Researcher: The starting design is a 74-residue minibinder against a putative DNA-binding protein from Erwinia amylovora.

Target sequence: MLNRLCHLYGFTLSRLLSEVEQDGIQLLRTDSQSLWYDAQSGYRRRSVSPPAQAFQAELVEARLDVGARIDYDLPPLAGLEQHIWMLGGVLEFTLDNRHWRLEQGDCLRFHLSGRSSFHAPEATGAHYALVVARP

Starting binder: SELEKKAKKLLQLTRYLINNASPDTPEANFLYALFNITADKIKKSKTPKELKKYIEILEIIFDRLLEIAKEYYQ

Co-folded model of the target and the binder:
């Protein structure tokens, strides 16, 4: 599979060097935490404590650019347990036509099980911690 | 168009996985980067042939990310 994608985009497979499973006690320094930016949606994340076989939870530091809006239809997976802890800005969240406005310090916990929307106002953007838990 | 509807749906499904159900592995991170490239190509497509090409690439990215997500979260 990856060979086909690499060929289509002109990348070499040598960039995909290794996977290392990590368990047990580990200090995860800021500089080693992976960053992701979804340029089309304005979503950013830092994988502060990524998924690992020995652990049931992951921790993400997330940001939405000012005015960003992400709409999701029905999930392709069973709804994932999530906990959002607002660190700054405002997040307007919708799940199955129910709405919440999350402000700094607020926590919302839910299963992401239906149609949803994540929106950060133009004035503020959104900055939050996210816990995703395995069942 | 039907192709544009398909692209929109597949982008939403793939973005869901990337943003909500994807582990931090070298393979997954490579697929995230390919998603950004592919999404940009879809946005900039000017012909049905061009759009169909990138939809097919996006299907490959989606299928693999779904497999990975099932391994870690199901």
């Amino acid at each position: 599979m990856l060979n086909r994608l690499c060929h289509l985009y002109g990348f070499t497979l040598s960039r995909l060097l290794s996977e290392v499973e990590q368990d047990g006690i580990q200090l995860l320094r800021t500089d080693s935490q992976s960053l992701w930016y979804d340029a089309q949606s304005g979503y950013r994340r830092r994988s502060v404590s990524p998924p690992a076989q020995a652990f049931q939870a992951e921790l993400v530091e997330a940001r939405l650019d000012v005015g960003a809006r992400i709409d999701y239809d029905l999930p392709p997976l069973a709804g994932l347990e999530q906990h959002i802890w607002m660190l700054g800005g405002v997040l307007e969240f919708t799940l199955d036509n129910r709405h919440w406005r999350l402000e700094q310090g607020d926590c919302l916990r839910f299963h992401l099980s239906g149609r949803s929307s994540f929106h950060a106002p133009e004035a503020t953007g959104a900055h939050y911690a996210l816990v995703v838990a395995r069942p | 168009s039907e192709l544009e509807k398909k692209a929109k749906k597949l982008l939403q499904l793939t973005r869901y996985l990337i943003n909500n159900a994807s582990p931090d592995t070298p393979e997954a991170n490579f697929l995230y980067a390919l998603f950004n490239i592919t999404a940009d190509k879809i946005k900039k497509s000017k012909t049905p042939k061009e759009l169909k090409k990138y939809i097919e690439i996006l299907e490959i990215i989606f299928d693999r990310l779904l497999e990975i997500a099932k391994e870690y979260y199901q």

How does it sit?

Modeller: The structures and outcomes here are all computed predictions, unverified by measurement. The binder's first helix lies along target Y72, P75 and P76, and its R15 forms a salt bridge with target D38. In the second helix, F30, L34 and I37 cover a hydrophobic patch around target L2, L5, Y9 and F11. The third helix brings Y73 against target E58, L80 and V132.

Researcher: Is N36W, in the second helix, deleterious to binding?

Modeller: Yes, it is predicted to be deleterious. The asparagine rests against target W36 and hydrogen-bonds to the backbone of target Y37. Tryptophan only grazes that stretch, so its bulk apparently fails to replace a well-placed polar contact. The starting sequence remains the working design.

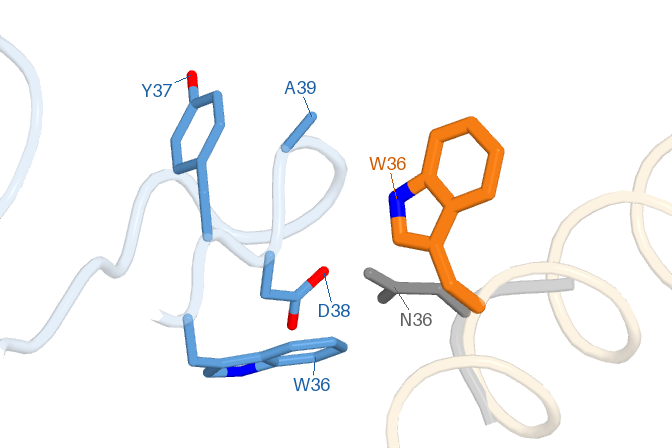
N36W beside target W36, Y37, D38 and A39, with the old side chain gray, the new one orange and target residues blue. Throughout, dashed lines are the polar contacts of just the one model drawn; the text follows the consensus of the predictions, so the two can differ.

Researcher: Does L13I together with E27I hurt binding?

Modeller: No, predicted binding is essentially unchanged. In the first helix, isoleucine 13 meets target P76 as leucine does. In the second, position 27 gives up its contact with target L2, which suggests that contact is dispensable. Neither swap is kept.

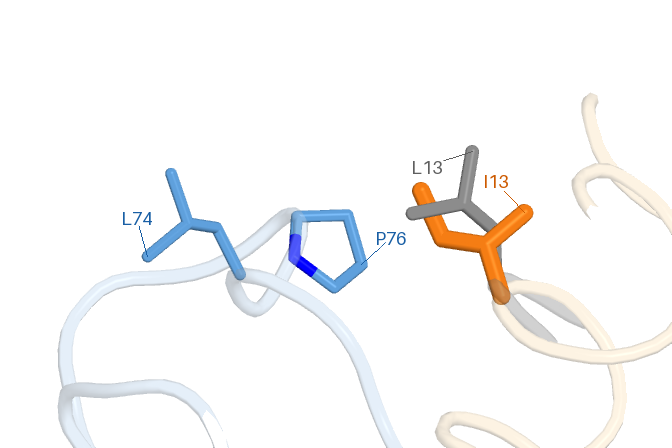
L13I with target L74 and P76.

Researcher: Does P23T, in the loop after the first helix, compromise recognition?

Modeller: No, modelled recognition improves, and this candidate becomes the working design. Proline sits against target P51, which threonine hardly reaches. However, hydrogen bonds appear from binder S22 to target E58, from the binder's A39 backbone to target Q40, and from binder Y72 to the target's A52 backbone. Removing the proline may let the loop and its surroundings settle differently.

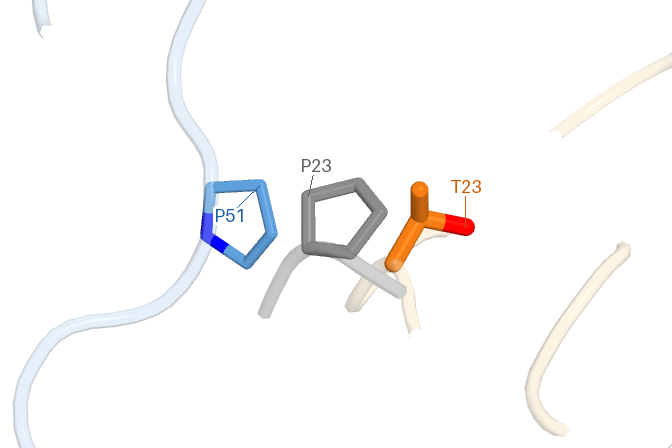
P23T with target P51.

Researcher: Which way does binding move with S22P, next door?

Modeller: Upward, in the prediction, so the swap joins the working design. Serine's hydrogen bond to target E58 gives way to a proline ring lying against target R45 and E58. Binder N20 also trades its side-chain bonds to target Y72 and Q82 for a backbone bond to Q82. Proline restricts the backbone, which may suit this loop position better than the next.

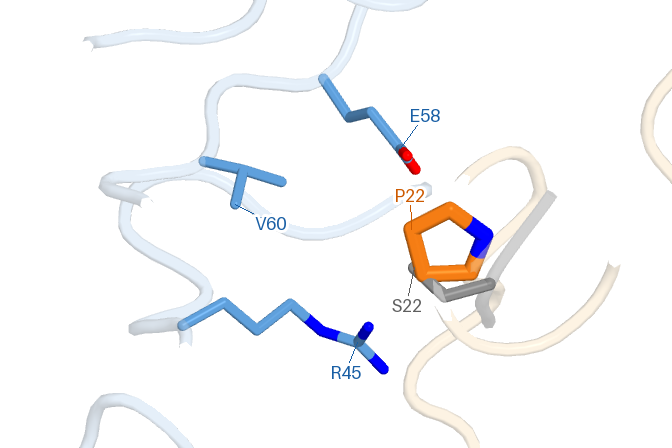
S22P with target R45, E58 and V60.

Researcher: Is I60M, in the third helix, an upgrade or a downgrade?

Modeller: Neither; it is a predicted sideways move and is not kept. Isoleucine touches target M1 and L5, while methionine reaches R4, L5 and L8. This surface seems to accept either hydrophobic shape.

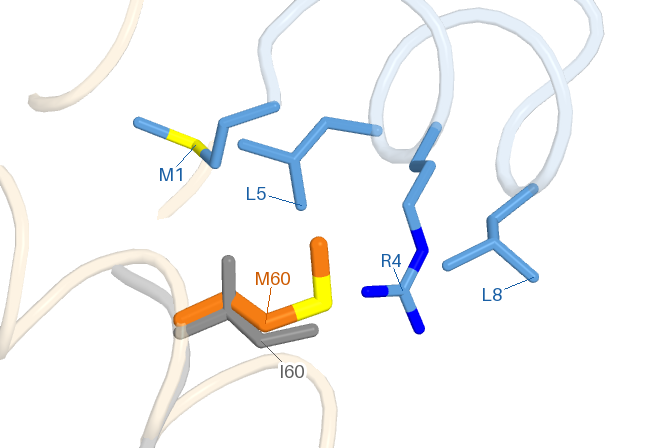
I60M with target M1, R4, L5 and L8.

Researcher: Is the combination of D24G and R64M deleterious?

Modeller: No, it is computed to be neutral. Loop residue D24 hydrogen-bonds to target S34 and touches P50, whereas glycine bonds through its backbone to target E58. In the third helix, position 64 goes from contacting target M1 to brushing N3. The binder also shifts on the target, with gains and losses that may cancel. The working design stays as it is.

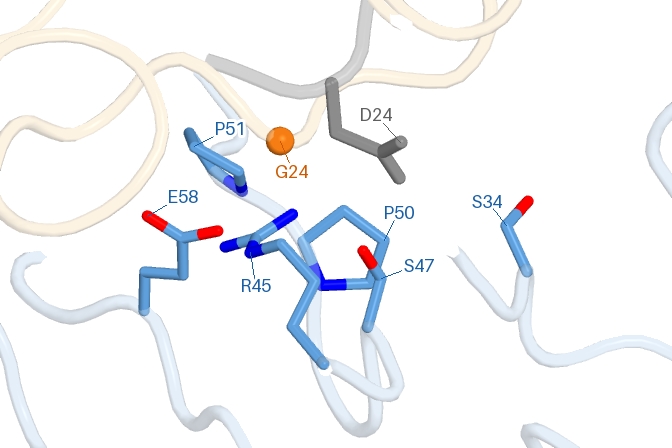
D24G with target S34, R45, S47, P50, P51 and E58.

Researcher: Does a candidate with D40E and Y73R suffer in binding?

Modeller: Yes, predicted binding suffers badly, and both swaps are dropped. In the second helix, E40 turns a faint contact with target Q40 into a hydrogen bond. R73 replaces tyrosine's hydrogen bond to target E58 with a salt bridge, but leaves target L80 and V132. Losing that hydrophobic contact is a plausible cause, although the pair cannot be separated here.

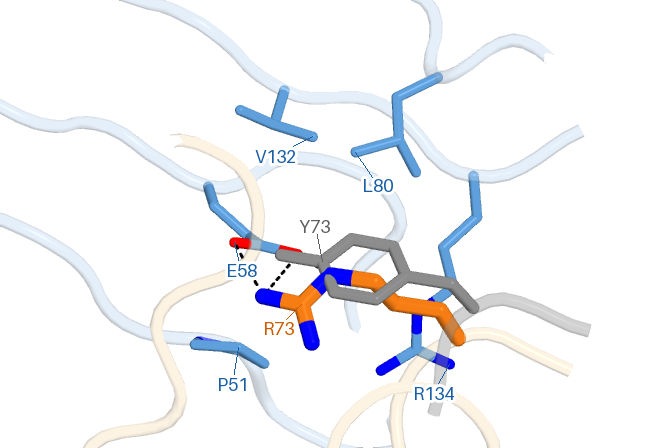
Y73R with target P51, E58, L80, V132 and R134.

Researcher: Do L13Q and Y16W, both in the first helix, compromise recognition?

Modeller: No, recognition is expected to improve, and both enter the working design. Glutamine 13 retains leucine's contact with target P76. Tryptophan 16 loses tyrosine's hydrogen bond to the target's L112 backbone, but still lies against target Y72, P75, P76 and L112 and extends to L77 and L80. A broader ring plausibly suits this hydrophobic patch. Binder R15 and N19 gain contacts too, and neither swap can be credited alone.

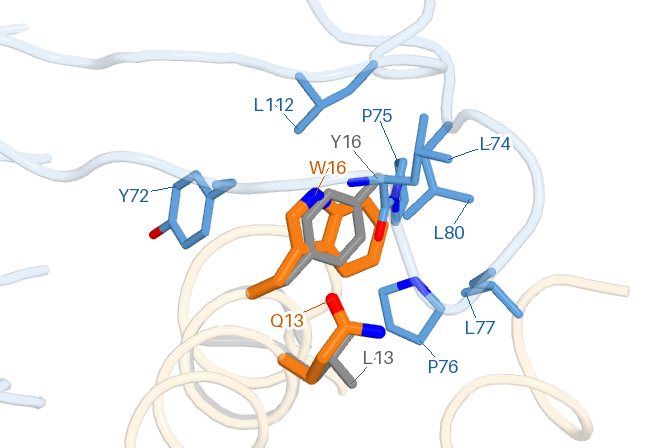
Y16W and L13Q with target Y72, L74, P75, P76, L77, L80 and L112.

Researcher: In which direction does Y73M take binding?

Modeller: Steeply downward, by prediction, so tyrosine stays. Methionine keeps target L80 and reaches P135, but loses V132, R134 and the hydrogen bond to E58. Binder D24 also ends up near the like charge of target E58. Taken with the arginine candidate, this suggests the site needs both a ring for packing and a polar tip.

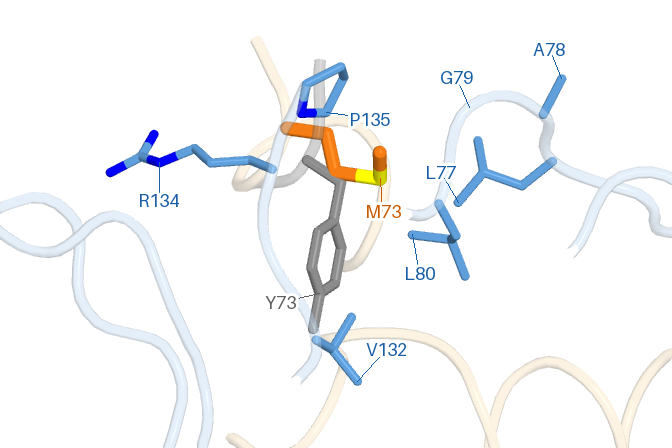
Y73M with target L77, A78, G79, L80, V132, R134 and P135.

Researcher: Is R15A with N19H, in the first helix, an upgrade or a downgrade?

Modeller: A large predicted downgrade, so neither is kept. Alanine removes arginine's salt bridge to target D38 and its contact with S41, and scarcely reaches target Y72. Histidine preserves asparagine's hydrogen bonds to target D38 and Y72, and leans on W36 instead of bonding to it. The missing salt bridge is the likelier cause, but histidine may contribute.

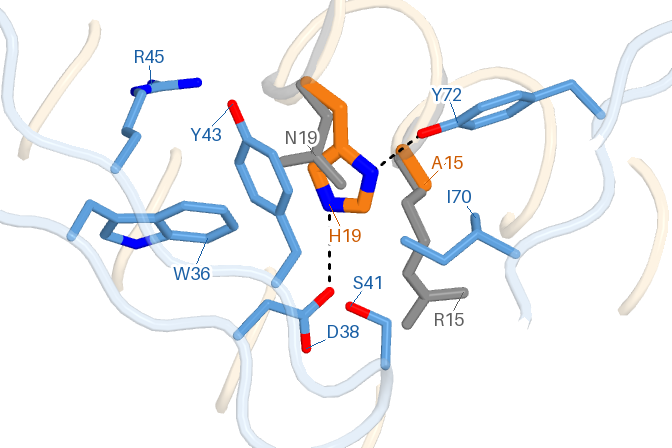
N19H and R15A with target W36, D38, S41, Y43, R45, I70 and Y72.

Researcher: Is D40L deleterious to binding?

Modeller: Yes, it is modelled as deleterious, and aspartate stays. Either side chain only skims target Q40, so the local contacts do not explain the result. The cost may be indirect, since binder N19 loses its hydrogen bonds to target W36 and D38.

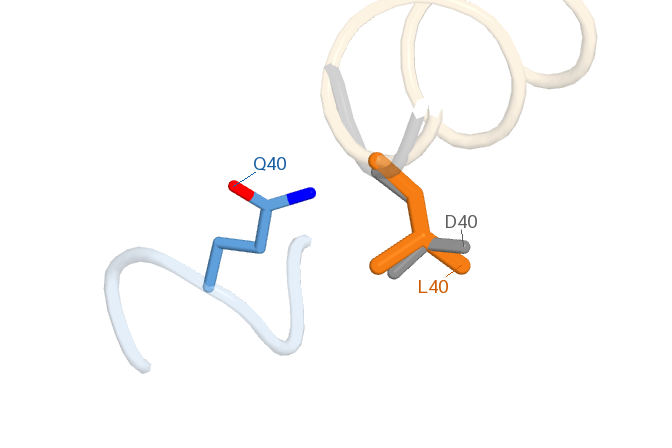
D40L with target Q40.

Researcher: Does A69M, in the third helix, hurt binding?

Modeller: Yes, it hurts predicted binding and is set aside. Despite its length, methionine makes only glancing contact with target L77, just as alanine does. The binder's loop gains contacts, while its Q12, R15 and D24 lose those with target D71, S41 and S34, respectively. No single cause stands out.

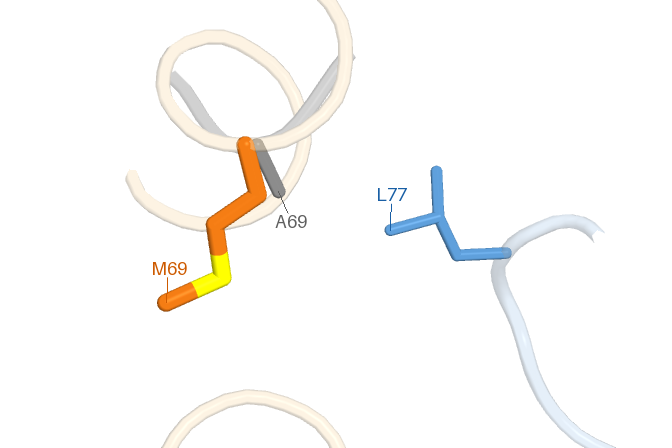
A69M with target L77.

Researcher: Is recognition compromised by I18L plus R64Y?

Modeller: Yes, severely in the prediction, and neither is carried forward. In the first helix, leucine 18 still meets target W36, but the backbone hydrogen bond to target R45 disappears, as does binder N20's packing against target Y72. Position 64 has no consistent target contact before or after. Altered branching at 18 may disturb the fit, though an effect of Y64 cannot be excluded.

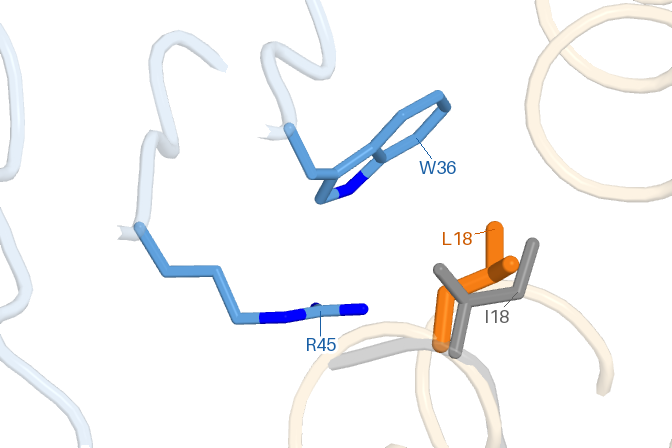
I18L with target W36 and R45.

Researcher: Which way does binding go with Y32I, in the second helix?

Modeller: Downward: computed binding deteriorates, so tyrosine stays. Both residues contact target W36, but with isoleucine, binder N19 loses its bonds to target W36 and D38, and binder P22 leaves target R45. The aromatic ring may help hold that neighbourhood in place.

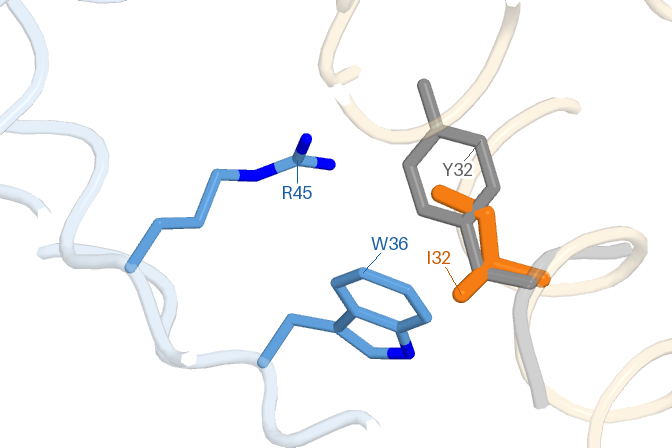
Y32I with target W36 and R45.

Researcher: Is L17F, in the first helix, an upgrade or a downgrade?

Modeller: A major downgrade in predicted binding, so leucine stays. Phenylalanine keeps the contact with target P76, yet binder R15 fits less closely against target D38, and N19 again loses its bonds to target W36 and D38. The larger ring may nudge the helix out of position.

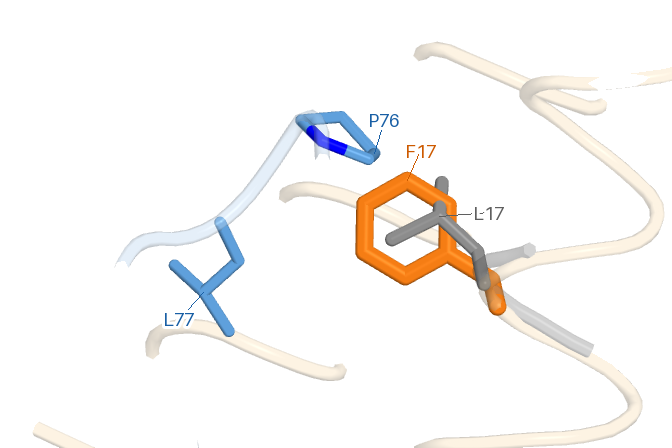
L17F with target P76 and L77.

Researcher: Is K43I, in the second helix, deleterious?

Modeller: No, its expected effect is neutral, and it is not kept. Isoleucine settles against target Q40, which lysine only brushes. Extra hydrophobic contact with that polar side chain seems to offer little.

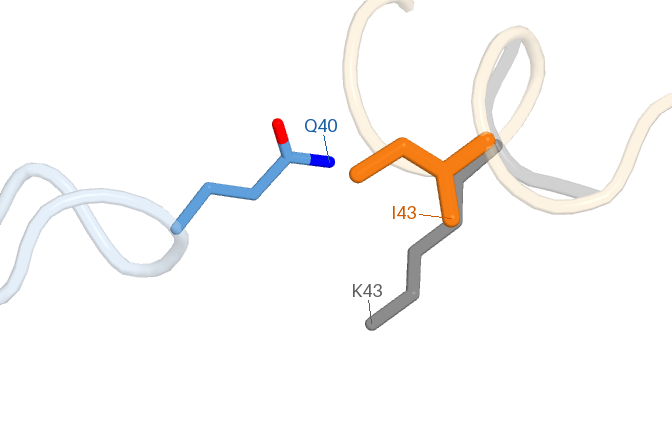
K43I with target Q40.

Researcher: Which design comes out best overall?

Modeller: The working design carrying L13Q, Y16W, S22P and P23T. Its predicted binding is far better than the starting design's, and its interface is modelled with confidence.

Its sequence is: SELEKKAKKLLQQTRWLINNAPTDTPEANFLYALFNITADKIKKSKTPKELKKYIEILEIIFDRLLEIAKEYYQ

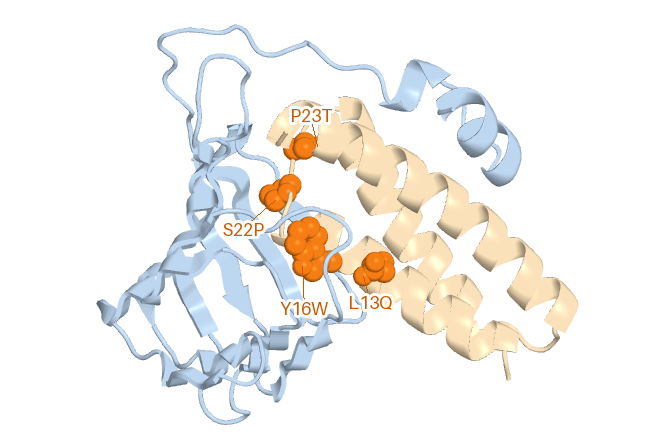
The whole final complex, with the target pale blue, the binder pale orange and side chains that differ from the start as orange spheres.

Researcher: What does this target want from a binder?

Modeller: The predictions favor a first helix that combines hydrophobic and polar contacts. A large aromatic at 16, introduced alongside Q13, covers target P75, P76, L77, L80 and L112. Arginine at 15 pairs with target D38, and asparagine at 19 bonds to target W36, D38 and Y72. Several poorer candidates lose part of that network even when the swap lies elsewhere.

In the loop, they favor proline at 22 and threonine over proline at 23. In the second helix, they favor tyrosine at 32 and asparagine at 36, both beside target W36. Binder F30, L34 and I37 cover the target's hydrophobic N-terminal region, though no candidate tests them. In the third helix, tyrosine at 73 supplies both a hydrogen bond to target E58 and a ring against L80 and V132.

The predictions argue against replacing that tyrosine, adding bulk at 17, 36 or 69, or placing leucine at 40, and against the pairs R15A with N19H and I18L with R64Y. Positions 43 and 60 tolerate the hydrophobic swaps tried, without predicted gain.